# Mutating an antibody Fv against a bacterial HMA domain-containing protein

The target is an HMA domain-containing protein from bacteria.

Target sequence: MSQTTTFGVDGMTCGHCVHAVTTELSALPGVTDVAVDLVVGGSSTVRVTSDAPLADDTVSEAVVEAGYAVTPRRSLL

Starting Fv, with heavy (HC) and light (LC) chains each numbered sequentially: VH: QVQLKESGPGLVAPSQSLSITCTVSGFSLTGYSFHWVRQPPGKGLEWLGMMYSARIDSYNSALKSRLSISKDNSKSQVFLKMNSLQTDDTAMYYCASHEKRDFGRLDYWGQGTSVTVSS VL: DIVMTQSPSSLAMSVGQKVTMNCKSSQSIYDEYSGNDFLAWYQQKPGQSPKLLIYFASNRASGVPDRFIGSGSGTDFTLTISSVEAEDLADYFCQQDDNFIYTFGGGTKVEIK

Predicted structure:
């Protein structure tokens, strides 16, 4: 079943950043959509839609491959 | 400090393929984006392509069908392959790089390797 | 692909004179999110590899002398050498980045008389 995972990403500044993060997350197995609300100078919100739950480490590694880091969690649950 | 060093065949016959290696020292490849740029003798710079990550690469649209870029992280090497060489592919070939996230700029350049395409 | 047009193709100046060269893009290279134009300038001295001078249209790279001044926005960009020195004999290239696709201008050759 489809589910949405939401998290923050630090350090995104431009359209390249959105492209890189979107590309690396879209390559993860089961991902069907990636949306980014870019916030320069803060934590950008990323929403990933997938057929199955995504492991936190898998998401983190994809964001690192794009050149960024997932914002440390602060009660987004 | 980042150091880039290109190595290639020097002389290539027409219609053959070119393979050039960029050997990177001082850093892991994973934090950097890598580009290839060429310069025919007495002419300007022509961007060939780049690899940001395994999934993000791009190429000069006029040359795209003849080019591929790859890397081997364990060997700290980036590769350019160009097919179907002609004499007007004679040029100095450079690898260049920047840290990921430092878009729009090429901070580090190798010394270049000369390639001549001649019978 | 975005075409970068540089002018003049060459110029000659005496030491101490102001050098101005231009770079025009075929469309805007302004990034609304960052507020930057992804425009860089390079210096290539005879027999050498290119060297980054300017990024984001106006930021000097590390170690670049204050006499090198980048300006402009959108489609029209200028590199100025406020008081040219003999060591500034080089070719100068502009370059843009459009979402991972780069193009260079044709270059401006600066000679010192």
């Amino acid at each position: 079943m489809s589910q949405t995972t939401t998290f923050g990403v630090d350090g995104m500044t431009c359209g390249h950043c959105v492209h890189a993060v979107t590309t690396e997350l879209s390559a993860l197995p089961g991902v069907t959509d990636v949306a980014v609300d870019l916030v320069v100078g803060g934590s950008s919100t990323v929403r990933v839609t997938s057929d199955a739950p995504l492991a936190d480490d898998t998401v983190s590694e994809a964001v690192v491959e794009a050149g960024y880091a997932v914002t440390p969690r602060r009660s987004l649950l | 400090q980042v150091q880039l060093k290109e190595s290639g065949p020097g002389l290539v016959a027409p219609s053959q393929s070119l393979s050039i290696t960029c050997t990177v020292s001082g850093f892991s490849l994973t934090g950097y984006s890598f580009h290839w740029v060429r310069q025919p003798p007495g002419k300007g710079l022509e961007w060939l392509g780049m690899m940001y990550s395994a999934r993000i690469d791009s190429y000069n649209s006029a040359l795209k069908s003849r080019l591929s870029i790859s890397k081997d992280n364990s060997k700290s090497q980036v590769f350019l392959k160009m097919n179907s060489l002609q004499t007007d592919d004679t040029a100095m070939y450079y690898c260049a790089s920047h840290e990921k996230r430092d878009f729009g700029r090429l901070d580090y350049w190798g010394q270049g390797t000369s390639v001549t395409v001649s019978s | 692909d975005i075409v970068m047009t540089q002018s003049p193709s060459s110029l000659a100046m005496s030491v101490g004179q102001k050098v101005t060269m231009n770079c025009k893009s075929s469309q805007s290279i302004y990034d609304e999110y960052s507020g930057n134009d992804f425009l860089a300038w390079y210096q290539q001295k005879p027999g050498q590899s290119p060297k980054l001078l300017i990024y984001f249209a106006s930021n000097r790279a590390s170690g670049v002398p204050d006499r090198f001044i980048g300006s402009g926005s959108g489609t029209d960009f200028t590199l100025t050498i406020s008081s040219v020195e003999a060591e500034d004999l080089a070719d100068y290239f502009c370059q843009q980045d459009d979402n991972f696709i780069y193009t260079f201008g044709g270059g401006t050759k600066v000679e010192i008389k």

Every structure and binding effect described here is computed, and none is measured.

## Variant 1: HC R101L + LC D97Q

In CDR-H3, HC Arg101 hydrogen-bonds to the backbone of target Gly67 and rests against Gly67 and Tyr68. In CDR-L3, LC Asp97 contacts and hydrogen-bonds to target His16. The pair is computed to be strongly unfavorable, so the starting design remains the running best.

No reliable binding pose emerges. Leucine cannot form a side-chain hydrogen bond and glutamine lacks aspartate's charge, so either mutation may remove a polar anchor.

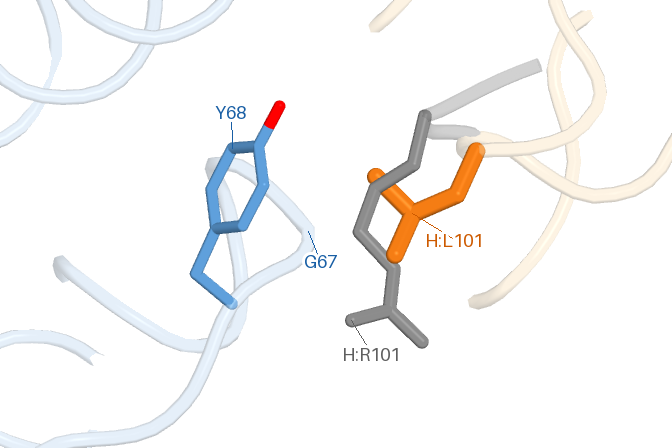
HC R101L near target Gly67 and Tyr68, with the old side chain gray, the new one orange and target residues blue. Dashes in these pictures mark polar contacts in a single prediction; the discussion ignores those that don't recur across predictions.

## Variant 2: LC D31I + LC F100Y

LC Asp31, in CDR-L1, touches target Cys14, while LC Phe100, in CDR-L3, lies against target His16 and His19. This variant is computed to be unfavorable.

Tyr100 keeps both contacts and adds a hydrogen bond to the His16 backbone. However, Ile31 only grazes Cys14, and LC Tyr33 loses that contact. Looser packing around the cysteine may outweigh the added bond.

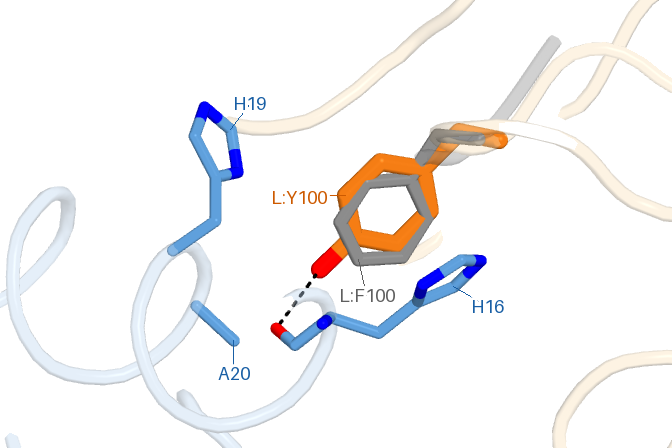
LC F100Y beside target His16, His19 and Ala20.

## Variant 3: LC F38M + LC N99L

LC Phe38, in CDR-L1, covers target Cys14 and His16, and LC Asn99, in CDR-L3, hydrogen-bonds to target His19. The computed effect is neutral, and neither mutation is kept.

Met38 scarcely reaches His16, while Leu99 trades the hydrogen bond for packing against His16. A loss at one position could be masking a gain at the other.

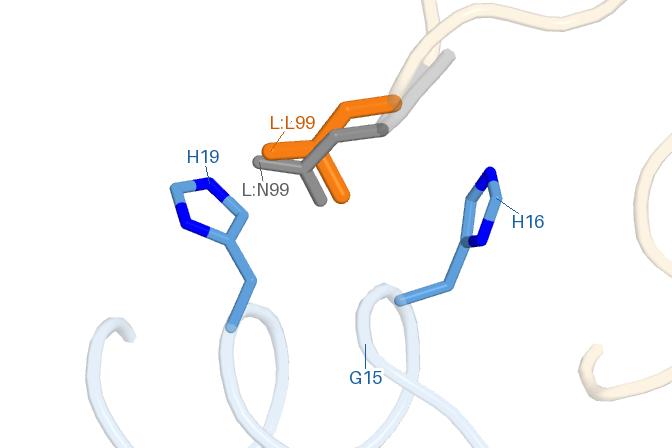
LC N99L with target Gly15, His16 and His19.

## Variant 4: LC Y33I + LC F100L

Two aromatic residues become aliphatic: LC Tyr33, which meets target Cys14 and Leu38, and LC Phe100, which meets target His16 and His19. The exchange is computed to be neutral and is set aside.

Ile33 holds both contacts, and Leu100 holds only His16. Elsewhere, HC Phe103 gains target Cys17, while LC Asp31 and HC Arg101 lose some packing. Nonpolar side chains without rings appear adequate at both positions.

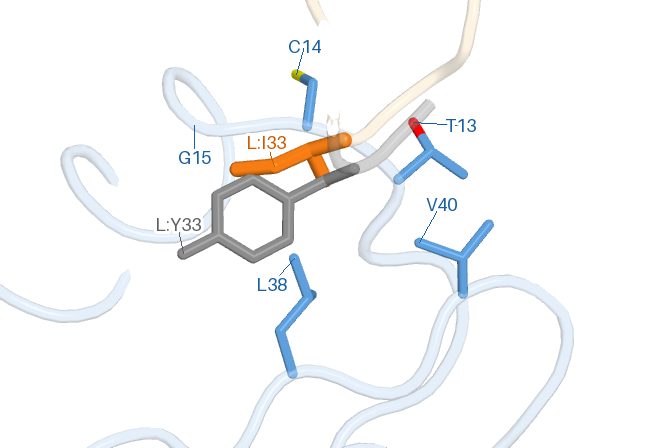
LC Y33I among target Thr13, Cys14, Gly15, Leu38 and Val40.

## Variant 5: HC R101Y + HC F103Q

Both mutations fall in CDR-H3, where Arg101 bonds to the target Gly67 backbone and Phe103 sits against target Cys14 and His16. Together they are computed to be unfavorable.

Tyr101 touches target Gly11 and Tyr68 but lacks the Gly67 bond. Gln103 retains His16 and hydrogen-bonds to Tyr68, leaving Cys14. The cost may come from the missing backbone bond or from a polar group replacing a nonpolar ring.

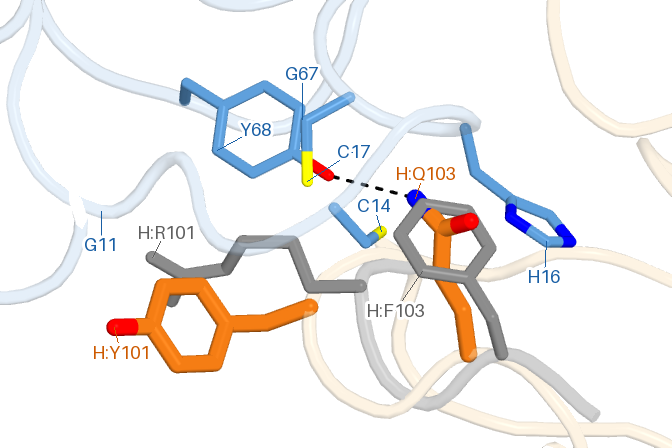
HC R101Y + HC F103Q with target Gly11, Cys14, His16, Cys17, Gly67 and Tyr68.

## Variant 6: HC I56V + HC R101Y

HC Ile56, in CDR-H2, lies on the target's helical Ala20 and Thr23, and HC Arg101 engages target Gly67 and Tyr68. Computation finds essentially no change, and the running best stands.

Val56 preserves both contacts, and Tyr101 now makes the Gly67 backbone bond, although some contacts at target Glu65 and Ala66 disappear. Arginine thus seems replaceable, which points toward F103Q, or its pairing with tyrosine, as the problem in variant 5.

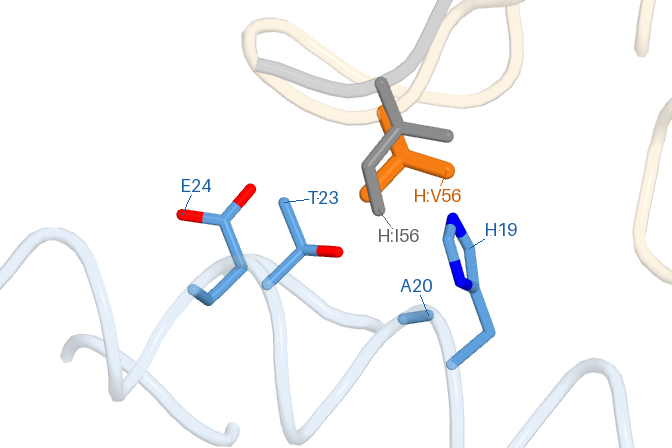
HC I56V facing target His19, Ala20, Thr23 and Glu24.

## Variant 7: HC A54Y + LC F100H

HC Ala54, in CDR-H2, only brushes target Glu65, whereas LC Phe100 contacts target His16 and His19. The result is computed to be unfavorable.

Tyr54 adds bulk without improving its contact. LC His100 touches His16 and bonds to it through its own backbone, but loses His19. Leucine also lost His19 in neutral variant 4, so histidine's polarity or the larger Tyr54 is a likelier cause.

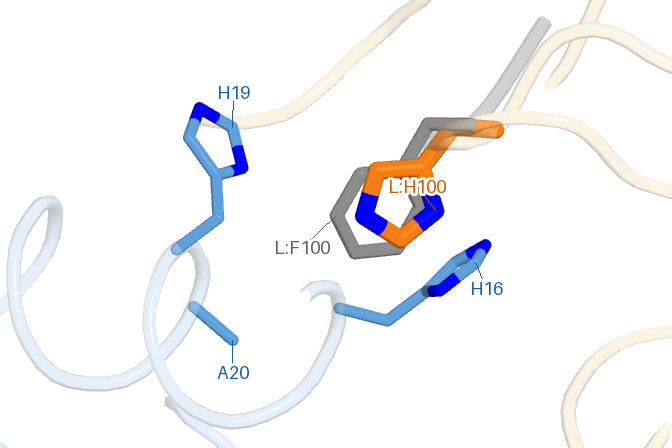
LC F100H next to target His16, His19 and Ala20.

## Variant 8: HC Y52F + HC R101H

HC Tyr52, in CDR-H2, touches target Ala20 and Ala66 and hydrogen-bonds to the Ala66 backbone. HC Arg101 bonds to the adjacent Gly67 backbone. Computed to be neutral, this pair is not carried forward.

Phe52 keeps only Ala20, and HC Ser53 and Lys100 lose some contacts, while His101 reproduces arginine's interactions. The Tyr52 hydroxyl looks dispensable, and position 101 apparently accepts another hydrogen-bond donor.

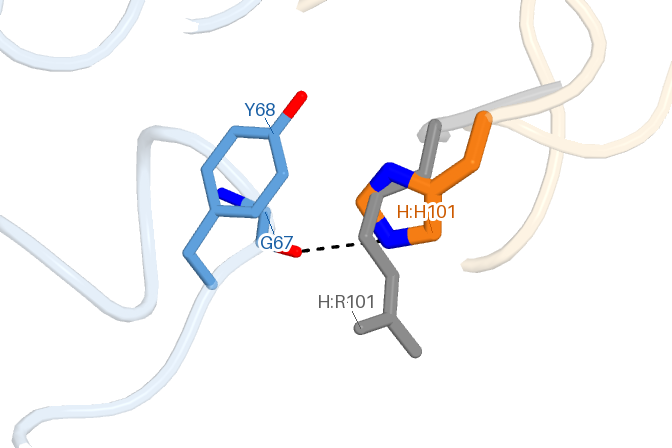
HC R101H alongside target Gly67 and Tyr68.

## Variant 9: HC R55I + HC F103P

HC Arg55, in CDR-H2, forms a salt bridge with target Glu24 and reaches Ala27. HC Phe103 covers target Cys14 and His16. This variant is computed to be favorable and becomes the running best.

Ile55 lies against target Thr23 and Glu24, and Pro103 retains His16. LC Ser34 exchanges its backbone bond with target Thr13 for contact with Cys14. Compact packing may be worth more than a salt bridge that competes with water, and proline may stiffen CDR-H3, but their contributions cannot be separated.

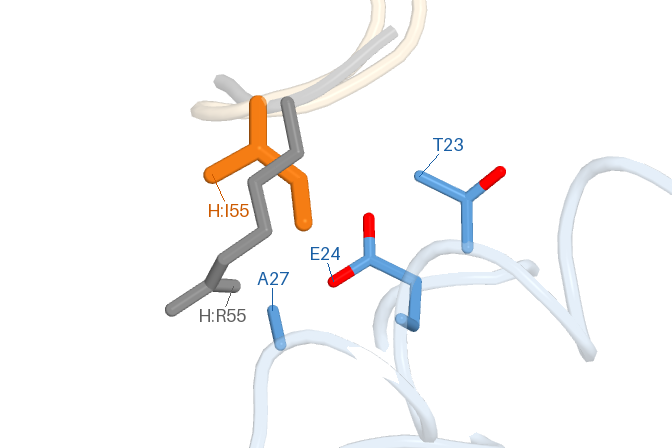
HC R55I beside target Thr23, Glu24 and Ala27.

## Variant 10: LC N99L + LC Y102F

In the running best, LC Asn99 only skims target His16 and His19, and LC Tyr102, also in CDR-L3, has no consistent target contact. The pair is computed to be favorable, and both mutations are kept.

Leu99 packs against both histidines and hydrogen-bonds to His16 through its own backbone. Phe102 still makes no lasting contact. Better coverage of the histidine rings is a plausible reason, though an indirect effect of Phe102 remains possible.

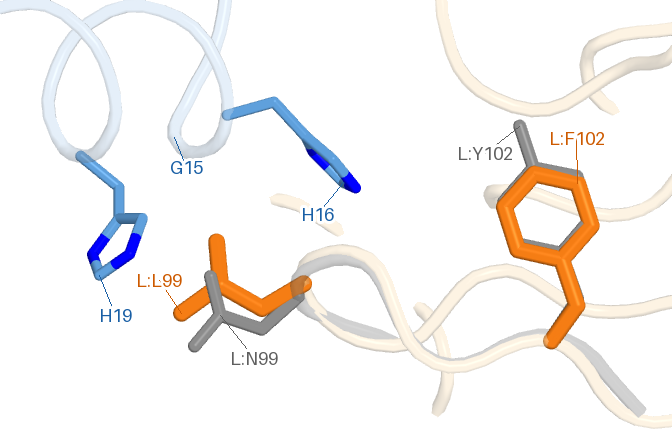
LC N99L + LC Y102F with target Gly15, His16 and His19.

## Variant 11: HC Y52L + LC S34G

HC Tyr52 still contacts target Ala20 and Ala66, bonding to the latter's backbone, and LC Ser34, in CDR-L1, touches target Cys14. Computed to be favorable, these mutations join the running best.

Leu52 touches only Ala66, and Gly34 just brushes target Thr13, Cys14 and Val40. Meanwhile, HC Lys100 regains the salt bridge with target Glu65 that it has in the starting design. The smaller residues may let the loops settle better, since their own contacts do not explain the gain.

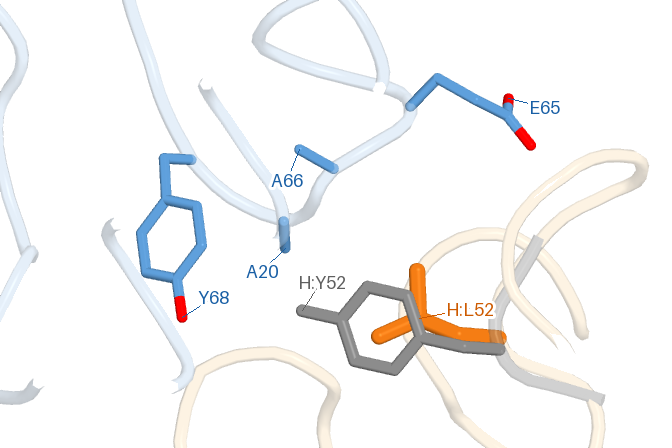
HC Y52L among target Ala20, Glu65, Ala66 and Tyr68.

## Variant 12: LC Y33H + LC L99H

LC Tyr33 now spans target Cys14, Gly15, Val18 and Leu38, and LC Leu99 covers target His16 and His19. Histidine at both positions is computed to be unfavorable.

LC His33 loses Val18, and LC His99 keeps its backbone bond but none of the packing. Both sites probably prefer more nonpolar surface than histidine offers.

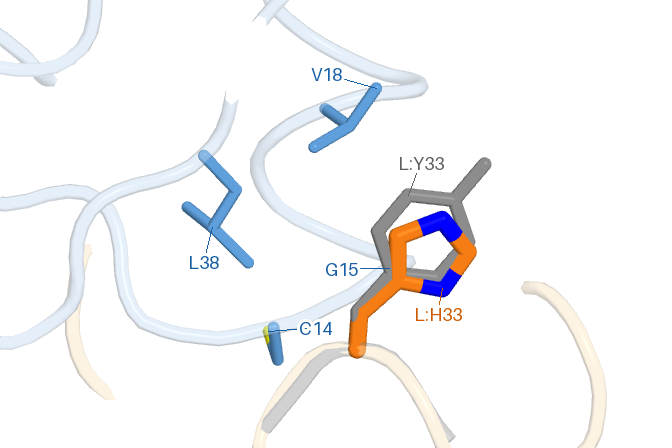
LC Y33H near target Cys14, Gly15, Val18 and Leu38.

## Variant 13: HC L52I + HC I56Y

HC Leu52 rests on target Ala66, and HC Ile56 on target Ala20, Thr23 and Glu24. Against the running best, the change is computed to be unfavorable.

Ile52 leaves Ala66 and scarcely reaches target Glu65. Tyr56 gains packing and a hydrogen bond at target His19 but gives up Glu24, and the HC Lys100 salt bridge disappears. Altered branching at 52 or extra bulk at 56 may shift the fit.

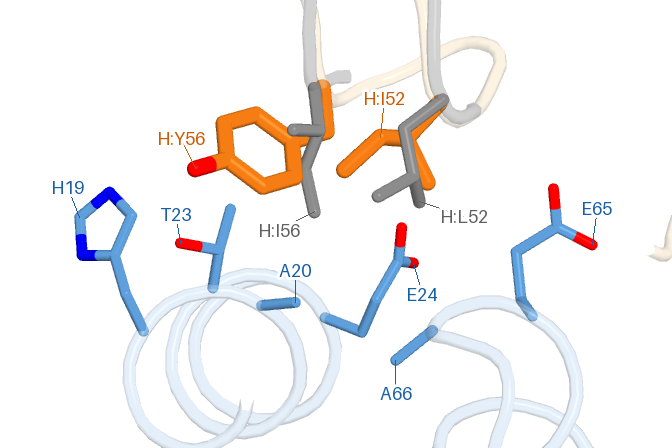
HC L52I + HC I56Y facing target His19, Ala20, Thr23, Glu24, Glu65 and Ala66.

## Variant 14: LC G34P + LC L99Y

LC Gly34 lightly touches target Thr13, Cys14 and Val40, while LC Leu99 lies against target His16 and His19. These mutations are computed to be unfavorable.

Pro34 packs against all three neighbors, and Tyr99 adds target Gly15. Yet LC Asp31 trades Cys14 for a His16 hydrogen bond, LC Tyr33 loses target Val18, and the HC Lys100 salt bridge breaks. The local gains seem to displace more useful interactions.

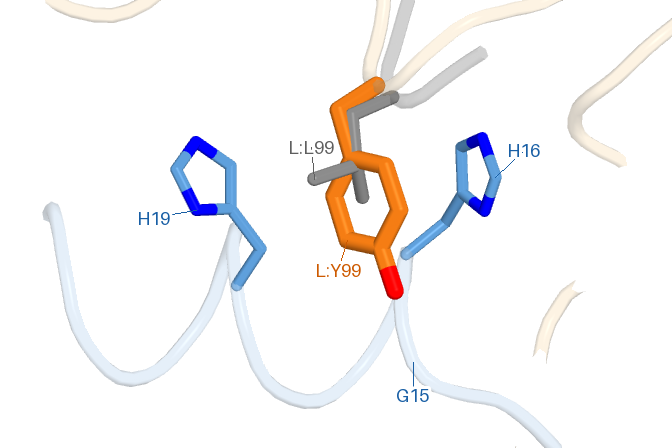
LC L99Y beside target Gly15, His16 and His19.

## Variant 15: HC L52G + HC S53D

HC Leu52 contacts target Ala66, and HC Ser53 hydrogen-bonds to target Glu24 while touching Glu65. The effect is computed to be strongly unfavorable.

Gly52 makes no stable contact, and Asp53 places a negative charge near both glutamates. HC Ile55 loses Glu24, and HC Lys100 loses its salt bridge. Repulsion likely compounds the missing leucine packing.

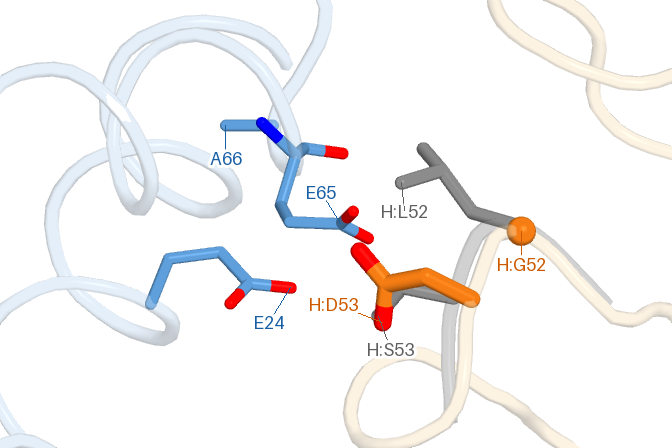
HC L52G + HC S53D with target Glu24, Glu65 and Ala66.

## The resulting design

The overall best is variant 11, which carries HC Y52L + R55I + F103P and LC S34G + N99L + Y102F. It is computed to be far more favorable than the start, with a confidently predicted interface.

Final sequence: VH: QVQLKESGPGLVAPSQSLSITCTVSGFSLTGYSFHWVRQPPGKGLEWLGMMLSAIIDSYNSALKSRLSISKDNSKSQVFLKMNSLQTDDTAMYYCASHEKRDPGRLDYWGQGTSVTVSS VL: DIVMTQSPSSLAMSVGQKVTMNCKSSQSIYDEYGGNDFLAWYQQKPGQSPKLLIYFASNRASGVPDRFIGSGSGTDFTLTISSVEAEDLADYFCQQDDLFIFTFGGGTKVEIK

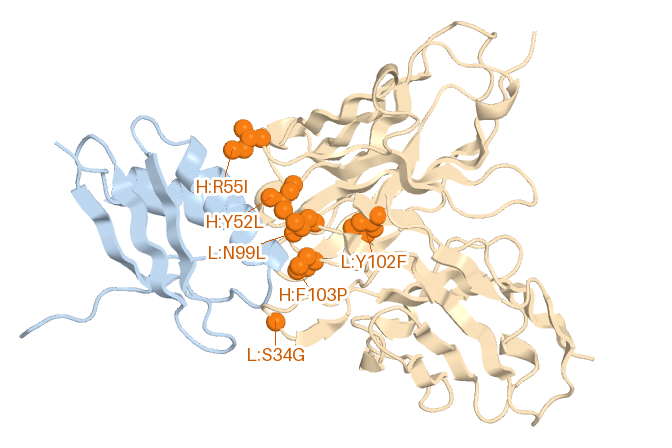
The whole final complex, with the target pale blue, the binder pale orange and side chains that differ from the start as orange spheres.

## What the predictions favor

Around target Cys14, His16 and His19, the predictions favor mostly nonpolar cover from LC Tyr33, Phe38, Leu99 and Phe100 and HC Pro103, with hydrogen bonds from LC Asp31 and Asp97. Aliphatic residues suit HC 55 and 56, along target Ala20, Thr23 and Glu24, and leucine suits HC 52, against target Ala66.

The favored heavy-chain polar contacts are a small, uncharged hydrogen-bonding residue at HC 53 for target Glu24, lysine at HC 100 for target Glu65, and a hydrogen-bond donor at HC 101 for the target Gly67 backbone.

Because the mutations come in pairs, preferences at single positions remain inferences. The predictions argue against negative charge beside the target's two glutamates, more polar replacements in the nonpolar cover, changing HC Arg101 to leucine together with LC Asp97 to glutamine, and added bulk that wins local contacts at the expense of neighboring ones.